Editing a minibinder against a DUF1642 domain-containing protein

The surface this minibinder covers on its target, a DUF1642 domain-containing protein, is a largely nonpolar helix face beside a tryptophan and an exposed strand edge. Nothing here is measured: structures and outcomes alike come from computational prediction.

Target sequence: MKEIEELKDRLRNEMVTRMDDSDIVDILTVLQRVEEEIDDWKQSHDKVARALEKSERDHKETMDLLHDTSKSQVQRIEVAELILNLFEVGKKYKIITFDTDYGYTEQKCFVKGKTEERLLLDIYEPFETKGCWIHWTELDAIKEIE

Starting binder: NSRRRLSREELERALRELLARVRAKGGRMTEDDKSDLIFYLKQVLRQGFEAELMELIREIGRLVEAANQ

Predicted structure:
């Protein structure tokens, strides 16, 4: 604040005791400028503070959504594991499956393999189909274990 | 088994009953128990993975895994 320091120097040198109207106007002009600079800084600070608050809120909302989505995906994996653990590779089962086009279908099958989400089946009743992949969501019931 | 949607309270009760049956059998499951488990798990999926229900499911899983040596 160069203008303020200059005014202070004039006051220290006792110019105030010899002031005329021109000196008074100079002092008021510097004070007016200082007030304007302070107000500008306050407005800029308030604008930045509001933007930061908004950014913090937006970040928190995003992190909460990501956390909820990640938690749900972990829980779906846990459910898939539990269902698929009911089946052993190399064994035969009578199952009920659900398909949106055909509805519920009772099938006899042989489990050839498993992934984290699917069974690889050979179906032999009611119709033969080899190498059929069934997602855990399509498994509805186990009727027999052979 | 009934195909109707279960309430949250009905599903919790059903899972607790299944857990008790599986625990009493040392983690072994009958065909009916396995079918019930599949049905209840799909209900938990539809209801948004409630924390208490997930705890029951995890306990059933631990018992079954231990029995499948």
């Amino acid at each position: 604040m160069k203008e303020i320091e200059e005014l202070k120097d004039r006051l220290r040198n006792e110019m105030v005791t010899r002031m005329d109207d021109s000196d008074i106007v100079d002092i008021l002009t510097v004070l007016q400028r200082v007030e304007e600079e302070i107000d500008d800084w306050k407005q800029s600070h308030d604008k930045v503070a509001r933007a930061l608050e908004k950014s913090e809120r937006d970040h928190k909302e995003t992190m909460d959504l990501l956390h909820d989505t990640s938690k749900s995906q972990v829980q779906r994996i846990e459910v898939a594991e539990l269902i698929l653990n009911l089946f052993e590779v190399g064994k035969k089962y009578k199952i009920i499956t659900f398909d949106t086009d055909y509805g519920y279908t009772e099938q006899k099958c042989f489990v050839k393999g498993k992934t984290e989400e699917r069974l690889l089946l050979d179906i032999y009743e009611p119709f033969e189909t080899k190498g059929c992949w069934i997602h855990w969501t399509e498994l509805d019931a186990i009727k027999e274990i052979e | 088994n009934s195909r109707r949607r279960l309430s949250r309270e009905e599903l919790e009760r059903a899972l607790r009953e299944l857990l008790a049956r599986v625990r009493a059998k040392g983690g072994r499951m009958t065909e009916d128990d396995k079918s019930d488990l599949i049905f209840y798990l799909k209900q938990v999926l539809r209801q948004g993975f409630e924390a208490e229900l997930m705890e029951l499911i995890r306990e059933i899983g631990r018992l079954v895994e231990a029995a499948n040596q």

Residues numbered up to 69 below are the binder's, and all higher numbers are the target's. The binder's second helix lies across V79, L82, I83 and L86 and reaches the stretch from W136 to I145, while its third helix meets Q75, E78 and L82. Each trial is compared with the parent sequence, the best design up to that point.

Trial 1. L41Y replaces a second-helix leucine that rests against V79, L82 and I83. Predicted binding after the edit is far worse than that of the parent sequence. No reliable bound arrangement emerges, probably because this nonpolar site cannot accommodate a large ring with a hydroxyl.

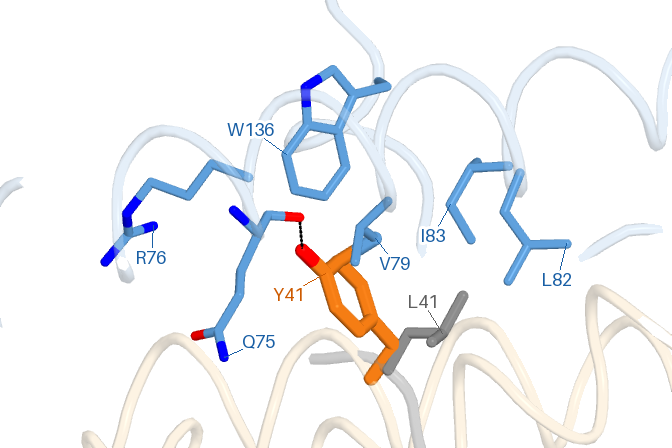
L41Y near target V79, L82 and I83, with the old side chain gray, the new one orange and target residues blue. Dashes in these pictures mark polar contacts in a single prediction; the discussion ignores those that don't recur across predictions.

Trial 2. L41I/L45V/F49L alters L41, the next helical turn at L45 (against R76 and W136) and loop residue F49 (against Q75 and R76). The computed binding call is unchanged, so the parent sequence stays. I41 keeps V79 and I83, V45 keeps W136, and L49 makes no lasting contact. The lost packing may be dispensable, or offset by a new salt bridge from K42 to D140.

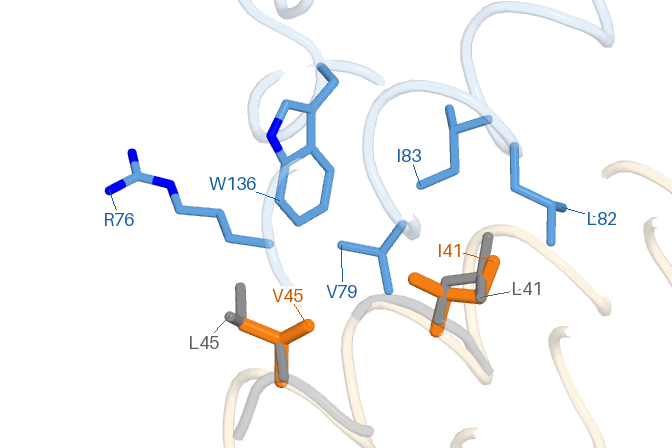
L41I and L45V near target V79, I83 and W136.

Trial 3. S35T changes a second-helix serine that touches A141 and hydrogen-bonds to the I142 backbone. The edit produces tighter predicted binding and enters the parent sequence. T35 keeps A141 but loses the hydrogen bond, while E31 bonds to the E144 backbone, K42 pairs with D140 and F49 reaches V79. The benefit may come from a small shift in how the helix sits.

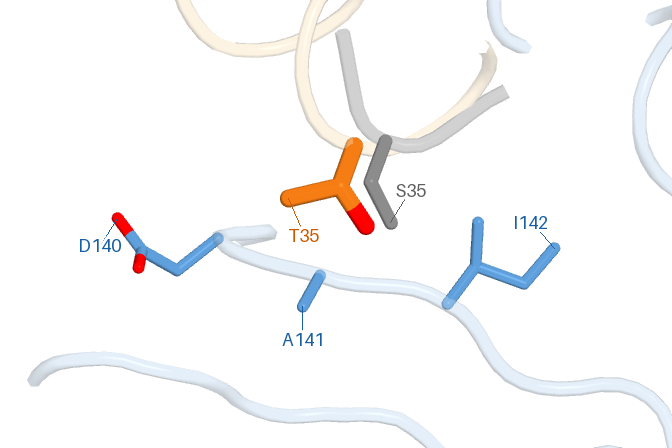
S35T beside target D140, A141 and I142.

Trial 4. I38Y/L45E/I60E edits I38, seated between I83 and the L139 to I142 segment, along with L45, on R76 and W136, and third-helix I60, which grazes L82. Modelled binding is far worse than the parent sequence's. The model cannot place the binder with confidence. Added bulk at 38 or charge at the other two nonpolar positions could be responsible.

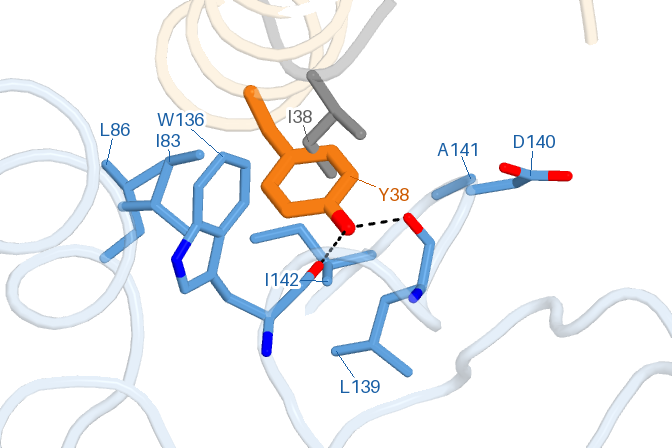
I38Y among target I83, L139 and I142.

Trial 5. L37A/L41Y/K42M changes two leucines lying on L82 and I83, plus a lysine that bonds to the T137 and L139 backbone and pairs with D140. The predicted call is greatly weakened binding. A37 only brushes L86, Y41 lacks the leucine's contacts with V79 and W136, and M42 meets I83 and W136 without polar bonds. Trial 1 suggests that the tyrosine alone could account for this.

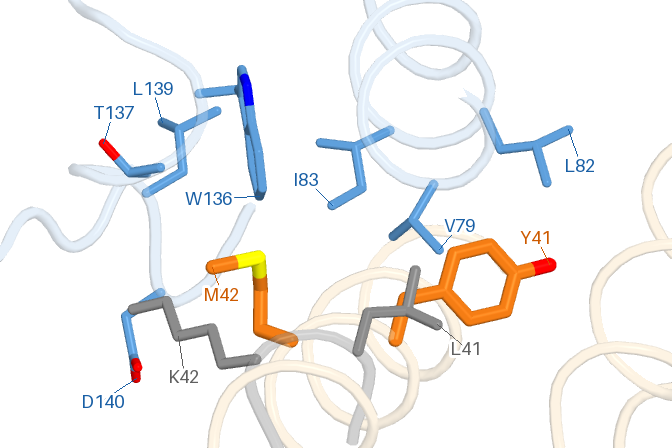
K42M and L41Y near target I83, W136 and D140.

Trial 6. T35I/I38Y/L45F enlarges residues that touch A141, the site between I83 and I142, and the R76/W136 pair, respectively. The expected result is much weaker binding. I35 hardly reaches the target, though Y38 hydrogen-bonds to the W136 and L139 backbone and F45 adds T137. F49 loses Q75, R76 and V79, so the extra bulk may be levering the binder out of position.

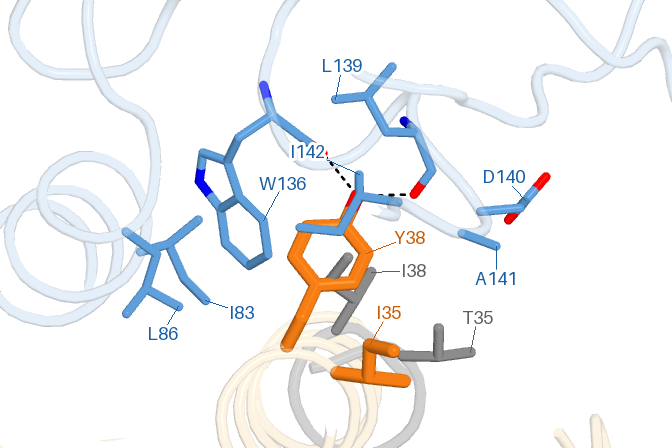
I38Y and T35I near target W136, L139 and I142.

Trial 7. K34N/F49V/M54K edits second-helix K34, on L86 and I142, and F49 and third-helix M54, which both touch Q75 and V79. Predicted binding is on par with the parent sequence, which is retained. N34 keeps both neighbours, V49 comes away and K54 only skims Q75. This end of the interface seems to contribute little, unless the edits compensate for one another.

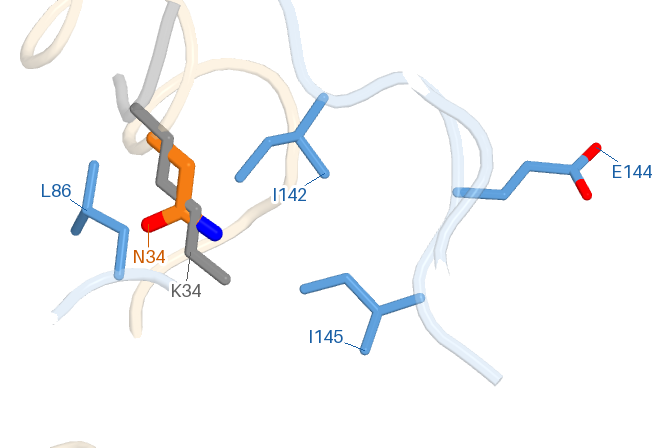
K34N beside target L86 and I142.

Trial 8. T35A/L37F/I38L changes the threonine on A141, the leucine on L82 and I83, and the isoleucine between I83 and the strand edge. The computed call is improved binding, and all three edits carry forward. A35 and F37 make only glancing contacts, with I142 and L86 respectively, while L38 holds I83, A141 and I142. These sparser contacts do not explain the gain.

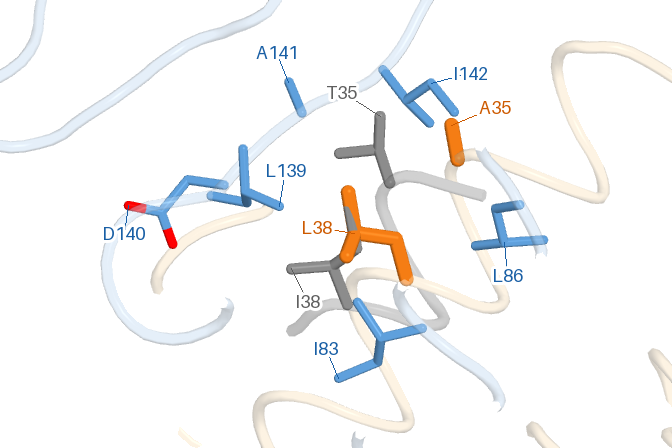
I38L and T35A near target I83, A141 and I142.

Trial 9. L45V shortens a leucine that now touches R76, V79, A80 and W136, with a backbone hydrogen bond to R76. The edit leaves predicted binding unaltered and is not kept. V45 retains V79 and W136, which appears to be enough here.

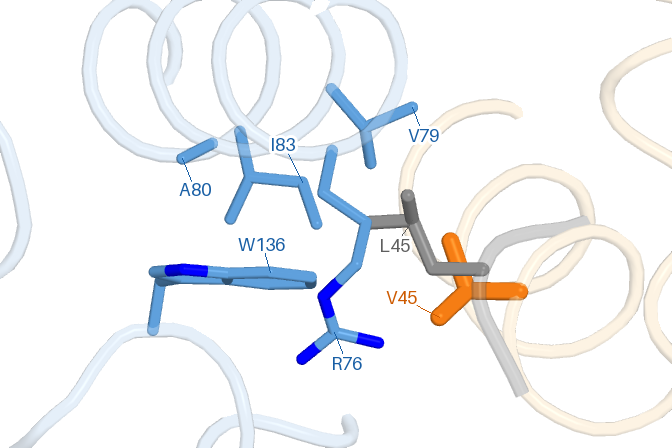
L45V near target R76, V79 and W136.

Trial 10. L45I moves the branch point of that same leucine, between R76 and W136. Modelled binding matches the parent sequence, which keeps L45. I45 touches R76, V79 and W136 without the hydrogen bond, suggesting that aliphatic cover matters more than exact shape.

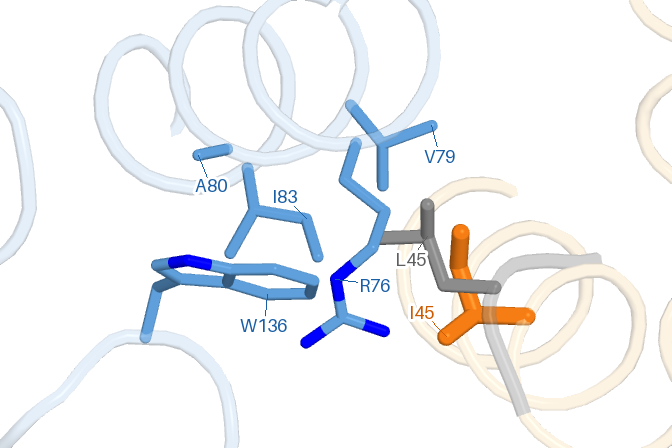
L45I near target R76, V79 and W136.

Trial 11. K34I replaces the lysine lying against L86. The predicted call is unchanged, and K34 stays. I34 touches I142 instead, while E31 trades its E144 backbone bond for a salt bridge with K143. A positive charge at 34 seems unnecessary.

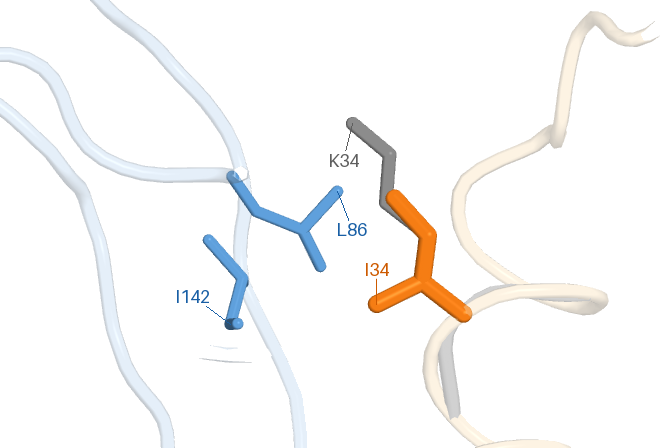
K34I near target L86 and I142, with the old binder laid onto the new pose.

Trial 12. K42M removes the amine that bonds to the T137 and L139 backbone and pairs with D140. The edit produces far weaker predicted binding. M42 only grazes I83, T137, L139 and D140. Methionine has a similar length but neither charge nor a side-chain hydrogen-bond donor, so the lost polar bonds are the likely cause.

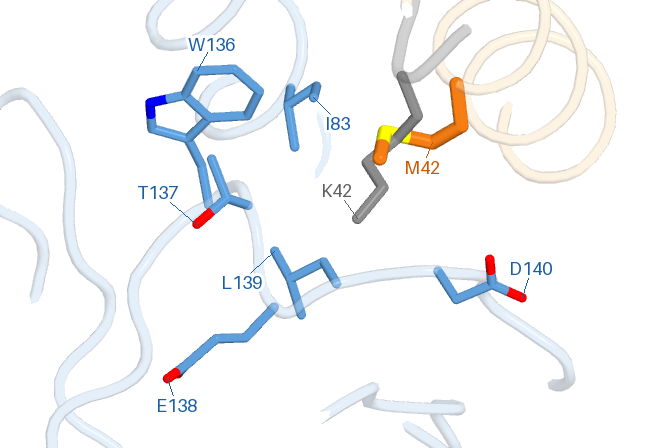
K42M near target T137, L139 and D140.

Trial 13. R3Q/A35R/F37Y edits a loop arginine that now has no persistent partner, and two residues just brushing I142 and L86. Computed binding is level with the parent sequence, and none is adopted. Q3 meets Y104, Y37 settles against L86 and R35 still scarcely reaches I142. These positions probably have room for varied side chains.

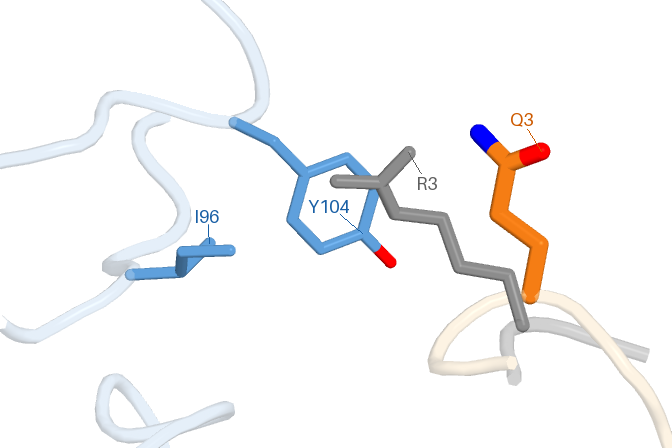
R3Q near target I96 and Y104.

Trial 14. L38E/L41R/L45Q replaces the three leucines spanning I142, I83, L82, V79 and W136. The predicted call is severely weakened binding. No dependable complex forms in the model, plausibly because charged and polar groups would have to shed water to cover a nonpolar surface.

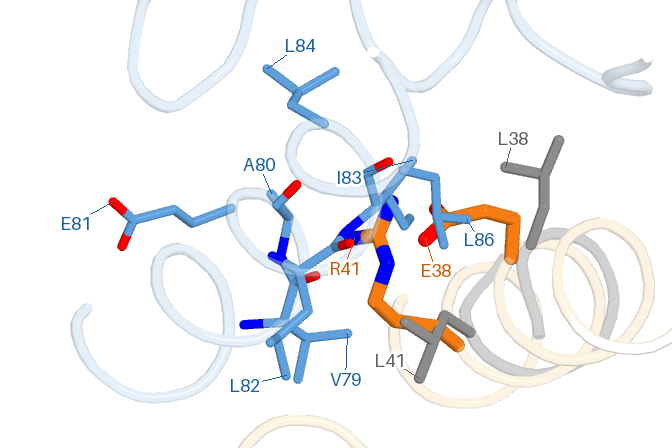
L38E and L41R near target V79, L82 and I83, with the variant laid onto the earlier design's pose.

Trial 15. E31Q/K34R/L41I alters a glutamate that bonds to the E144 backbone near that residue's like charge, the lysine on L86, and the leucine on V79, L82 and I83. The expected result is weaker binding. Q31 bonds to the K143 backbone and R34 pairs with E88, but I41 keeps only I83, and K42 loses its D140 salt bridge. Central losses may outweigh peripheral gains, though L41I is tolerated in trial 2.

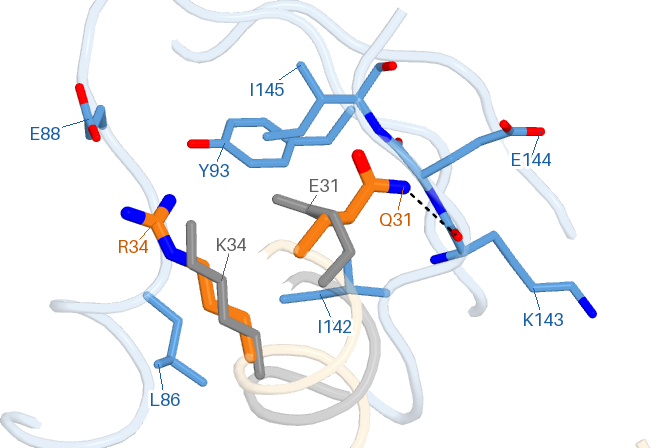
K34R and E31Q near target E88, K143 and E144.

Trial 16. K42R exchanges the lysine bonded to T137, L139 and D140 for another basic residue. Predicted binding is comparable to the parent sequence, so lysine remains. R42 preserves the backbone hydrogen bonds and the salt bridge. Set beside trial 12, this points to a need for a positively charged donor.

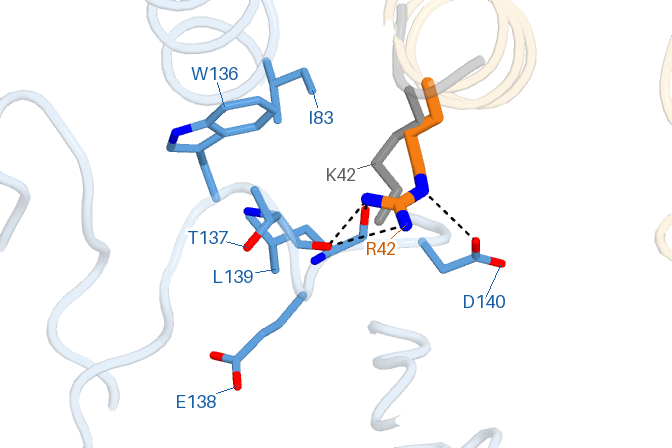
K42R near target T137, L139 and D140.

Trial 17. L38N puts an amide in place of the leucine touching I83, A141 and I142. The computed call is sharply weakened binding. N38 keeps only I142, and K42 loses its bonds to T137 and D140. Nonpolar packing at 38 probably also helps hold the lysine in place.

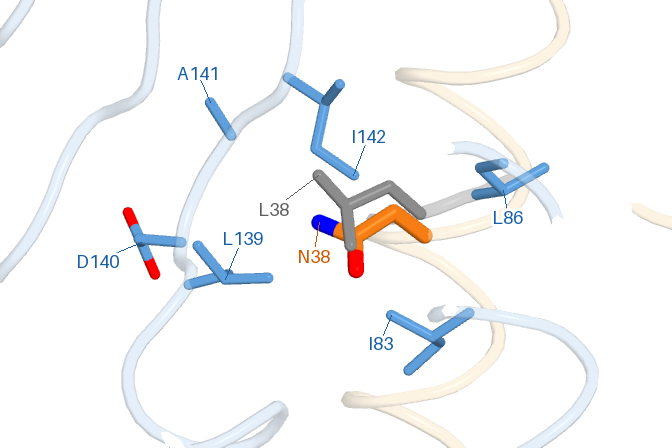
L38N among target I83, A141 and I142.

Trial 18. M29L/F37L/L38I edits loop residue M29 and helix residue F37, both marginal on L86, and L38, on I83, A141 and I142. The edits produce tighter predicted binding and join the parent sequence. L29 remains marginal, but L37 regains L82 and I83, I38 adds L139 and D140, and L41 reaches W136. Fuller central packing is a plausible reason, although no edit is tested alone.

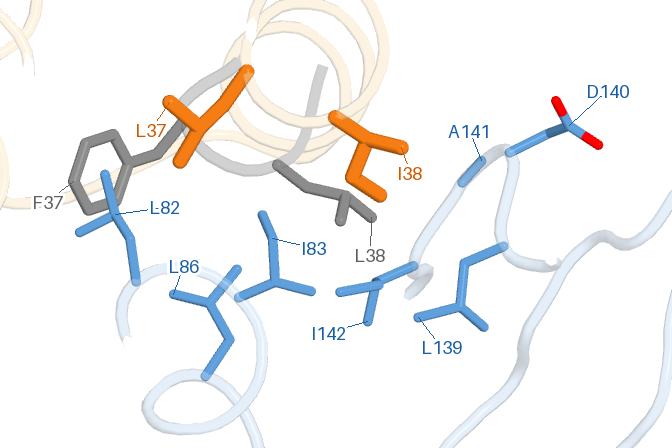
L38I and F37L near target L82, I83 and I142.

Trial 19. L41Y/K42L/N68H changes the leucine on V79, L82, I83 and W136, the lysine bonded to T137, L139 and D140, and a third-helix asparagine that skims N85. Modelled binding is far worse than that of the parent sequence. The binder has no trustworthy placement, consistent with the separate costs of tyrosine at 41 and of losing the amine at 42.

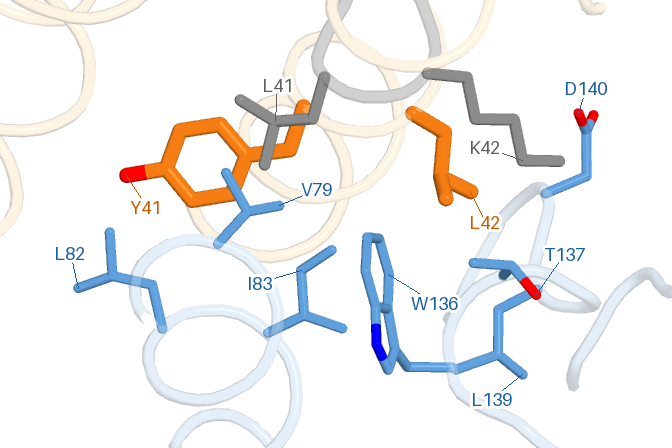
K42L and L41Y near target V79, I83 and D140.

The best design overall comes from trial 18 and is predicted, with a confident interface, to bind far better than the start. Because positions 37 and 38 return to their original residues, it differs only by M29L/S35A. Neither residue makes substantial target contact, so their benefit may be indirect.

Final binder: NSRRRLSREELERALRELLARVRAKGGRLTEDDKADLIFYLKQVLRQGFEAELMELIREIGRLVEAANQ

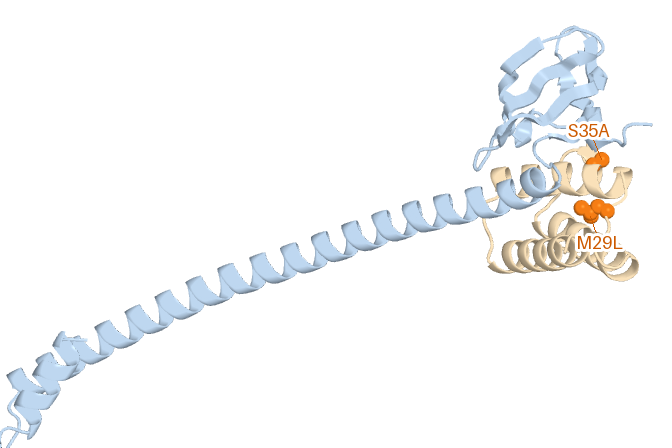
The final complex, with the target pale blue, the binder pale orange and side chains that differ from the start as orange spheres.

The predictions favor an interface carried by binder positions 38, 41 and 42. Position 38 wants isoleucine or leucine between I83 and I142, and position 41 wants leucine over V79, L82 and I83. Position 42 wants lysine or arginine to bond to the T137 and L139 backbone and pair with D140. In support, leucine, isoleucine or valine suits 45 against W136, and the best design has leucine at 37 and alanine at 35. Positions 34, 49 and 54 appear more forgiving.

The clearest things to avoid, on these predictions, are tyrosine at 41, asparagine at 38 and methionine at 42. Aromatic or charged residues at 38 and 45 also appear only in poorly faring designs, though always alongside other edits.